The target is a NUDIX hydrolase from Mycoplasmatota. Its binding site lies on β-strands, where an exposed backbone edge runs beside a patch of aromatic and aliphatic side chains flanked by lysines.

Target sequence: MKEKPYYSITLYKGRILTLKKKFIYLPNQEIAMREIVEHQGGVGVLAINDNNEILLIEQYRAALEKPLLEIPAGLLEEGENPKQCARRELREETGYDAKNFRFLGKYYPSPGFSNEVIHLFLATELFYNPLEMDKDEFLKVKLLPVNEAIDFIYDLDPVDAKTAIAILRYFYQFNIKP

Starting design, a 74-residue minibinder: MKRKVAVFRFEGKLFALIQTLIDGEILAPENEVSPEEAKEAQKESKDFGGKVLEIKNYDELDALYLRLAELVAQ

Predicted structure:
């Protein structure tokens, strides 16, 4: 089944999102409106050091009006593939680069209104090689032992989705016992 | 550059819906207006006779957005 495009109206074009009213034909030929956020996509990085500790960042989230503890994350830039983005964001937010980047999959955070896709990577063999953070970013790095990670995500209510998904995928895909 | 205007009241507030077709894209920025701004916008609302349309719900609002998009795209 498919919704056929009719008209699209752009309400707002921002730095990271575009808000539209999309008018479409339903399968019964009736017209409906869909409120859509178009988004460039992003990454999340599960970085694990040689001491089996996950690098998390604590960041104030304006939309929530509070800090949140998350895996390093950021938006794709022009001409950047997801792995390049993952490396750049990890370096910017933690100061660490990694010799090994493994794809952990991708997911839709909110497909009911957005085409956003988040790409997840496992980063291992970390080494110090920082990049300068954006001037409007203020972050604190926290270490979380891998053997505490499952309890960590179950103790959070609400939990950050990319952080939970990355940790759960890591444990399953690499046969890690909780 | 094609441009179409409608003026309406919704939930007690006045709006000037302005849709502009630029390079195949219809743009409709935020549009709440003062009574004075509404009177000025009514002068340009020729497809609706310069009237302030009474919009009762979101279905009627969406219909107005669509109708104006159709007019601007002709």

All structures and binding effects here were computed, not measured, and may be mistaken.

In the starting model, the binder's third strand paired with that edge through backbone hydrogen bonds from Ile26 and Ala28 to target Thr10. Its second helix laid Asp62, Tyr65, Leu66, Ala69, Glu70 and Ala73 across the neighbouring patch. This design was the first running best.

## Candidate 1: positions 25 and 28

Aspartate in place of Glu25, with asparagine in place of Ala28, was predicted to be strongly deleterious. The binder could no longer be placed reliably on the target. Glu25 had hydrogen-bonded to target Thr10 and formed a salt bridge with target Lys13. Aspartate keeps the charge but may lack the reach, although either third-strand mutation could have been responsible.

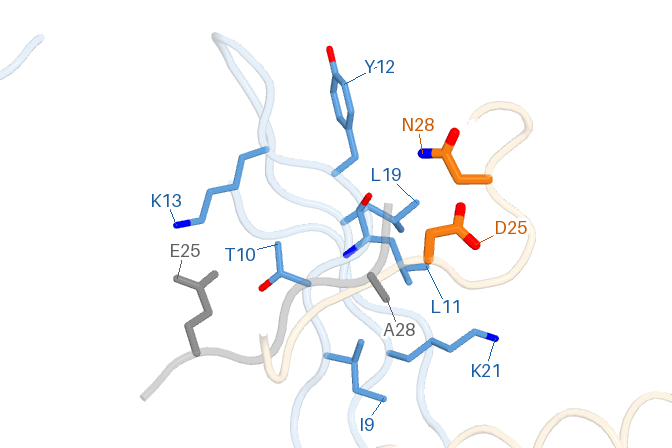
Binder Asp25 and Asn28, overlaid on the earlier pose near target Thr10 and Lys13, with old side chains gray, new ones orange and target residues blue. Here and below, any dashes link polar atoms that lie close in one sampled model; only those that persist from model to model count as bonds in the text.

## Candidate 2: positions 9 and 29

With glutamate in place of Arg9 and asparagine in place of Pro29, predicted affinity rose sharply, and both mutations entered the running best. Binder position 9, on the first strand, made no persistent target contact before or after. Pro29 had only grazed target Leu11, and Asn29 found no lasting partner. Elsewhere, binder Gln19 began packing against target Ile9.

These contacts hardly explain so large a gain. Removing proline may have relaxed the third strand, or the charge reversal may have suited a lysine-bearing site.

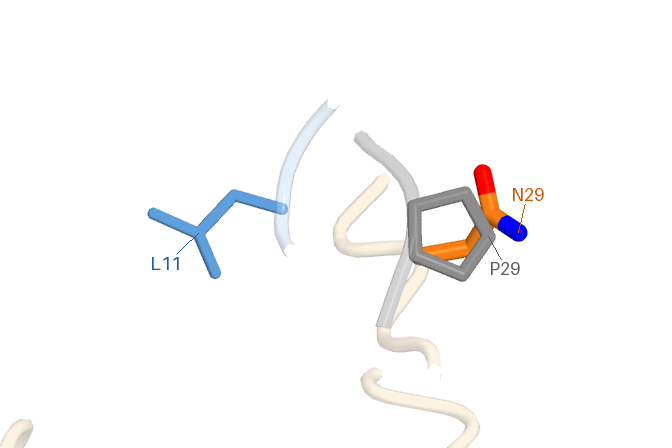
Asparagine in place of binder Pro29, beside target Leu11.

## Candidate 3: positions 28 and 70

Asparagine in place of Ala28 and lysine in place of Glu70 gave a design inferior by the score. Asn28 kept the backbone bond to target Thr10 and added packing against target Ile9 and Leu11. On the helix, Lys70 still lay against target Tyr7 but lacked glutamate's hydrogen bond to target Tyr6, and binder Ala73 lost touch with Tyr7. The losses along the helix may have outweighed the new strand contacts.

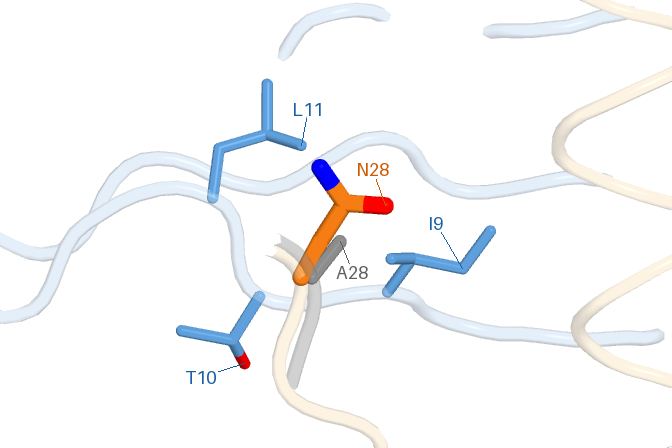
Asparagine in place of binder Ala28, with target Ile9, Thr10 and Leu11.

## Candidate 4: positions 28 and 66

Leucine in place of Ala28, together with alanine in place of Leu66, sent computed binding far down. No dependable bound arrangement emerged. Leu66 had reached from the helix into a cluster of target Tyr6, Tyr7, Phe23 and Ile31, which a methyl group would probably leave underfilled. The added bulk on the pairing strand may also have contributed.

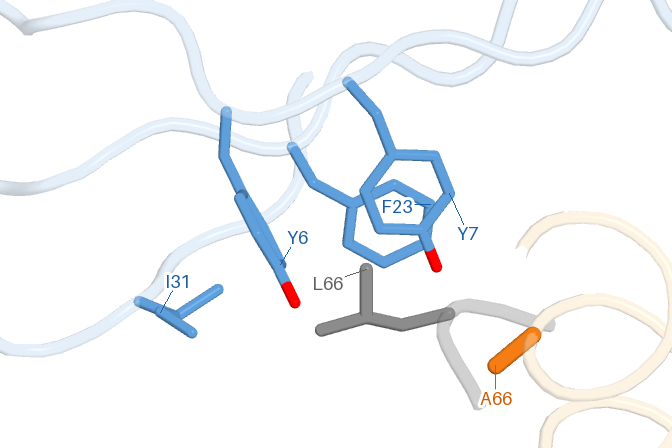
Alanine in place of binder Leu66, facing target Tyr6, Tyr7, Phe23 and Ile31.

## Candidate 5: positions 26 and 28

With valine in place of Ile26 and glutamate in place of Ala28, predicted affinity fell steeply. The backbone bonds survived, but the shorter Val26 held target Ile9 without reaching Tyr7. Glu28 packed against target Ile9 and Leu11 and formed a salt bridge with Lys21, while binder Glu25 gained packing against target Thr10.

Meanwhile, binder Asp62 lost target Lys21 and Phe23, and binder Gln19 lost target Ile9. The new acid may have merely drawn the lysine away from its existing partner.

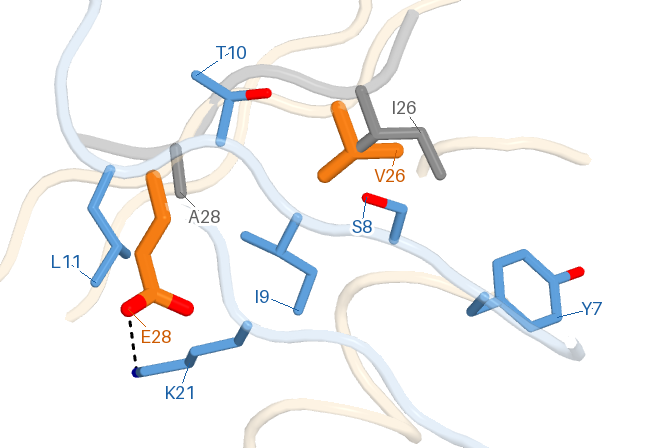
Valine in place of binder Ile26 and glutamate in place of Ala28, near target Tyr7, Ile9, Leu11 and Lys21.

## Candidate 6: positions 25 and 28

Lysine in place of Glu25 and valine in place of Ala28 were jointly predicted to be highly deleterious. The binder's placement became uncertain. Lysine put a positive charge where an acid had paired with target Lys13, making repulsion plausible. Valine added branching beside the backbone bond to target Thr10, and its effect could not be separated.

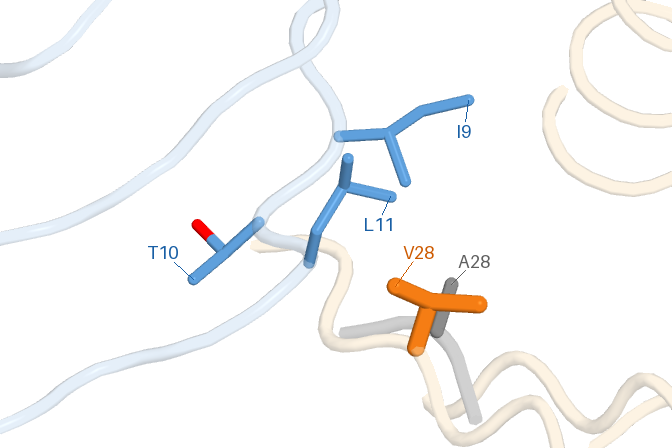
Valine in place of binder Ala28, alongside target Ile9, Thr10 and Leu11.

## Candidate 7: positions 65 and 66

The candidate with tryptophan in place of both Tyr65 and Leu66 was far inferior by the score. Trp65 retained tyrosine's contacts with target Ile9, Leu11, Lys21 and Phe23. Trp66 kept target Tyr6, Phe23 and Ile31 but lost Tyr7. The salt bridge from binder Asp62 to target Lys21 also disappeared, as did packing between binder Gln19 and target Ile9. The larger rings found no new partners and may have shifted how the helix sat.

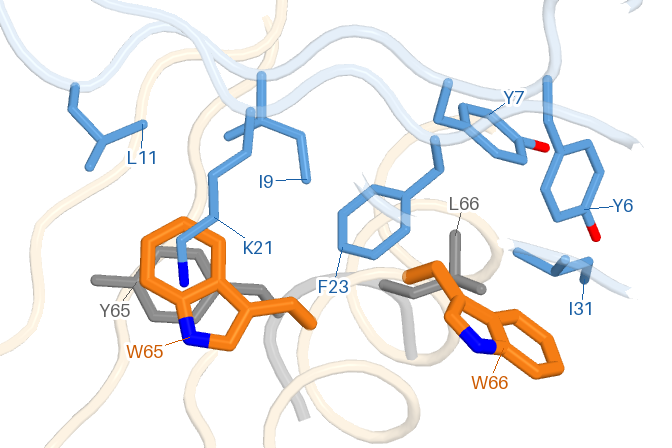
Tryptophan in place of binder Tyr65 and Leu66, over target Tyr7, Ile9, Lys21 and Phe23.

## Candidate 8: positions 26 and 28

With leucine in place of Ile26 and isoleucine in place of Ala28, computed binding went down sharply. Both residues kept their backbone bonds to target Thr10, but Leu26 lost the packing against target Tyr7 and Ile9. Binder Ile28 picked up Ile9 as binder Gln19 let it go. Leucine matches isoleucine in size but branches farther from the backbone, so shape may matter at position 26 beyond hydrophobicity alone.

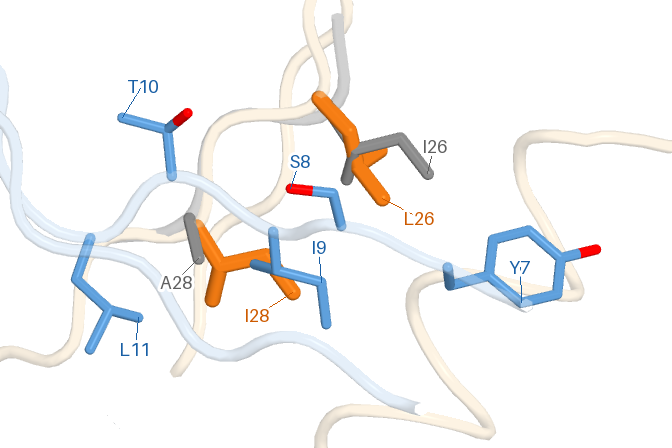
Leucine in place of binder Ile26 and isoleucine in place of Ala28, along target Tyr7 through Leu11.

## Candidate 9: positions 27 and 65

Asparagine in place of Leu27, paired with arginine in place of Tyr65, brought a large fall in predicted affinity. The modelled complex was too uncertain to read. Leu27 had rested against target Thr10, while Tyr65 had covered target Ile9, Leu11, Lys21 and Phe23. Arginine probably suited that largely nonpolar surface and its lysine poorly, though the strand also lost a hydrophobic side chain.

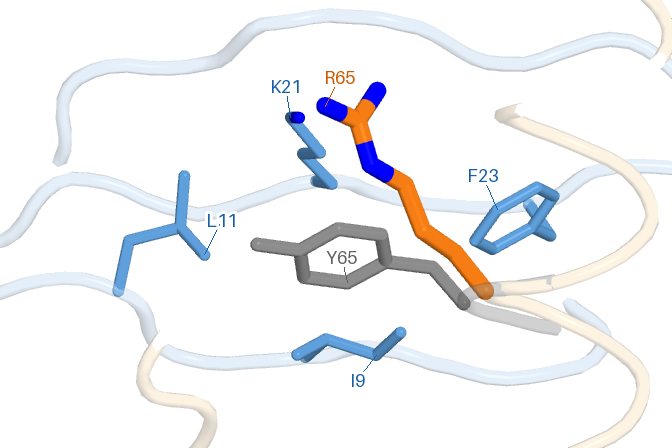
Arginine in place of binder Tyr65, opposite target Ile9, Leu11, Lys21 and Phe23.

## Candidate 10: positions 19 and 58

Leucine in place of Gln19, with lysine in place of Tyr58, was predicted to be beneficial, and both joined Glu9 and Asn29 in the running best. On the binder's second strand, Leu19 packed against target Ile9 as glutamine had, perhaps offering a better nonpolar match. Position 58, in the second helix, had no persistent target contact with either residue. Neither mutation was tested alone.

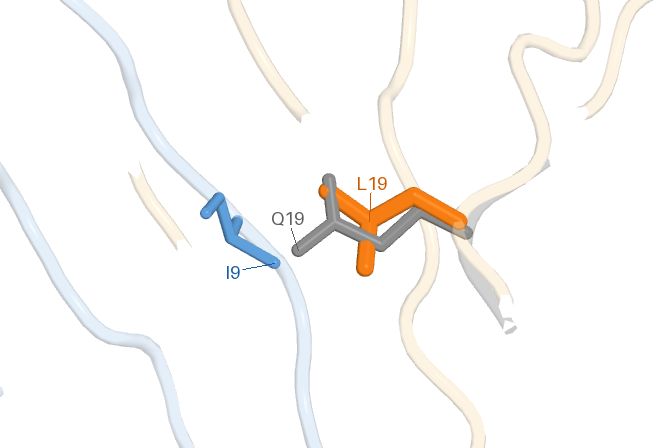
Leucine in place of binder Gln19, next to target Ile9.

## Candidate 11: positions 65 and 66

Histidine in place of Tyr65 and serine in place of Leu66 made the design greatly inferior by the score. It had no reliable position on the target. The original pair had spanned the hydrophobic patch, both touching target Phe23. Smaller, more polar side chains would be expected to cover less of that surface and cost more to remove from water.

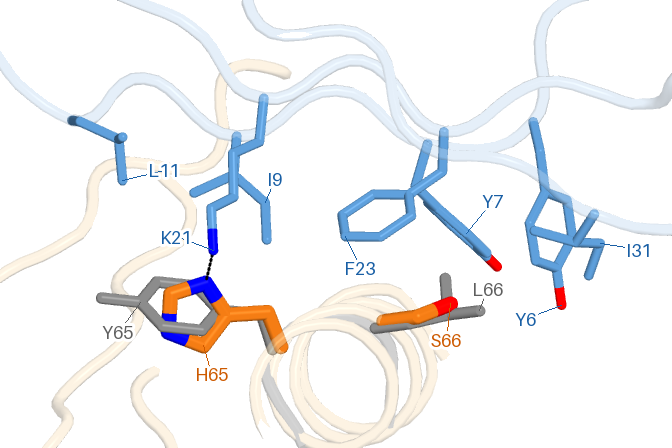
Histidine in place of binder Tyr65 and serine in place of Leu66, near target Tyr7, Ile9, Phe23 and Ile31.

## Candidate 12: positions 28 and 65

With leucine in place of Ala28 and tryptophan in place of Tyr65, computed binding dropped a long way. No convincing complex was obtained. Ala28 had bonded to the backbone of target Thr10, and Tyr65 had packed against the flanking Ile9 and Leu11. Enlarging both binder residues may have crowded the same stretch of target strand.

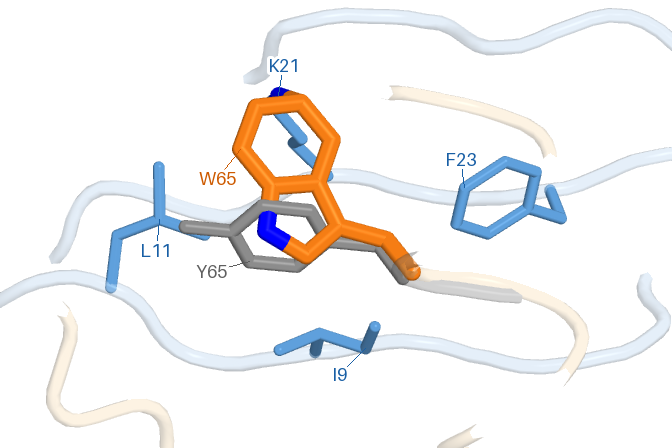
Tryptophan in place of binder Tyr65, with target Ile9, Leu11, Lys21 and Phe23.

## Candidate 13: positions 19 and 27

Valine in place of Leu19, with glutamate in place of Leu27, was predicted to be roughly neutral and was not carried forward. Val19 no longer held target Ile9. Glu27 only brushed target Ile9 and Thr10, where leucine had packed against the latter, and binder Glu25 lost its hydrogen bond to Thr10. These contacts may contribute little, or the added negative charge may have offset their loss.

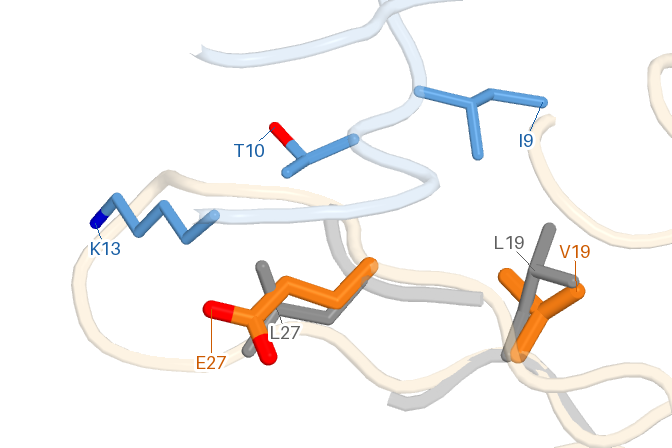
Glutamate in place of binder Leu27 and valine in place of Leu19, near target Ile9, Thr10 and Lys13.

## Candidate 14: positions 19 and 66

With histidine in place of Leu19 and isoleucine in place of Leu66, predicted affinity fell. His19 still packed against target Ile9, whereas Ile66 kept only target Phe23 and gave up Tyr6, Tyr7 and Ile31. Isoleucine's branching near the backbone may have fitted this cluster less well, though the more polar histidine could share the blame.

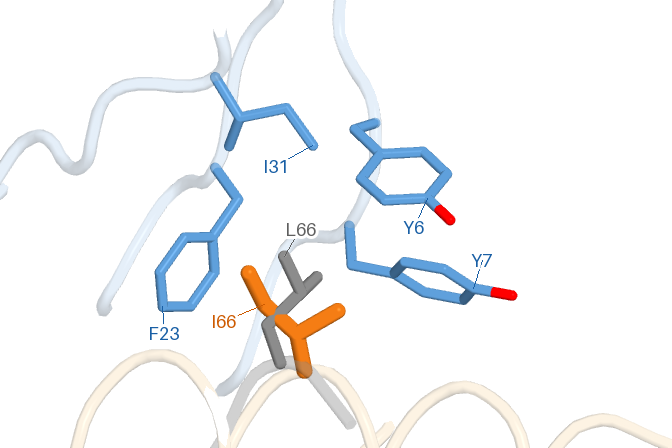
Isoleucine in place of binder Leu66, with target Tyr6, Tyr7, Phe23 and Ile31.

## Candidate 15: positions 5 and 35

Alanine in place of Val5 and glutamate in place of Pro35 left computed binding about level, so the running best stood. These positions, in the binder's first strand and first helix respectively, made no lasting target contact before or after, which fits the lack of change.

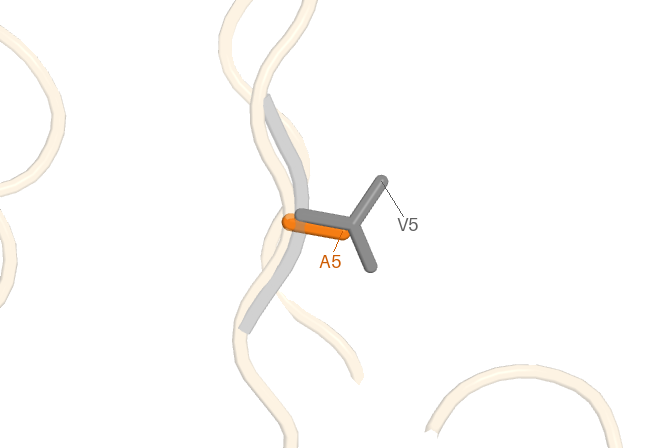
Alanine in place of binder Val5, with no target residue close enough to draw.

## Candidate 16: positions 26 and 62

Tryptophan in place of both Ile26 and Asp62 was predicted to be severely deleterious. The binding arrangement was left unresolved. Ile26 had fitted against target Tyr7 and Ile9, while Asp62 had paired with target Lys21 and packed against Phe23 and Met33. Tryptophan cannot form that salt bridge, and its bulk may have obstructed either the strand or the helix.

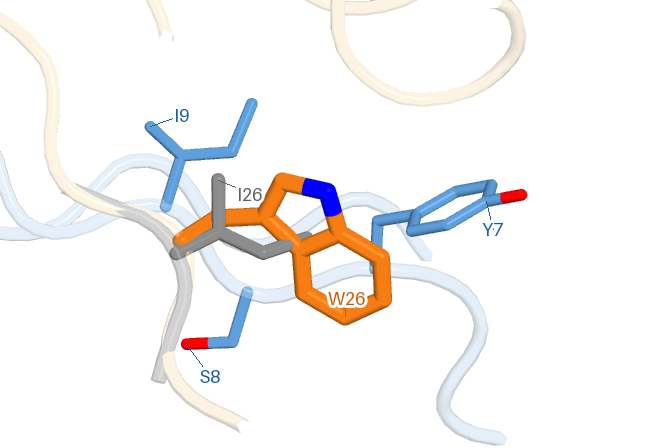
Tryptophan in place of binder Ile26, beside target Tyr7, Ser8 and Ile9.

## The design and the site

Candidate 10 was the overall best, far superior to the start by the score and with a confidently modelled interface. It carried glutamate in place of Arg9, leucine in place of Gln19, asparagine in place of Pro29 and lysine in place of Tyr58.

Final sequence: MKRKVAVFEFEGKLFALILTLIDGEILANENEVSPEEAKEAQKESKDFGGKVLEIKNKDELDALYLRLAELVAQ

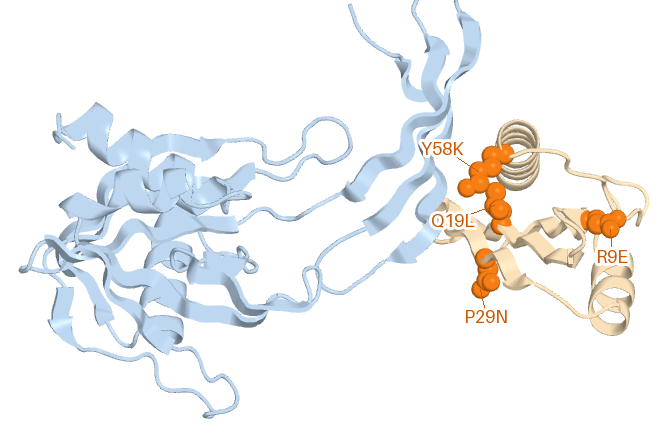
The final complex, with the target pale blue, the binder pale orange and side chains that differ from the start as orange spheres.

The predictions favor a binder that pairs a strand with target Thr10 and lays a helix over the adjacent hydrophobic patch. Both gains preserved those starting contacts. Because mutations came in pairs, preferences at single positions remain inferences.

On the binder's third strand, the favored residues are glutamate at 25 for target Lys13, isoleucine at 26 for target Tyr7 and Ile9, and a small alanine at 28. Every candidate that enlarged position 28 was inferior by the score, even when it added contacts. Positions 19 and 27 appear more tolerant, with leucine a reasonable choice at each.

On the helix, the predictions favor tyrosine at 65 and leucine at 66 around target Phe23, and aspartate at 62 for target Lys21. Binder Glu70 supplies a hydrogen bond to target Tyr6, and binder Ala69 and Ala73, never varied, lie against target Tyr7. The changes to avoid are tryptophans in this close-fitting interface, small or polar replacements at 65 and 66, altered branching at 26 or 66, positive charges facing the target's lysines, and an acid that competes with Asp62.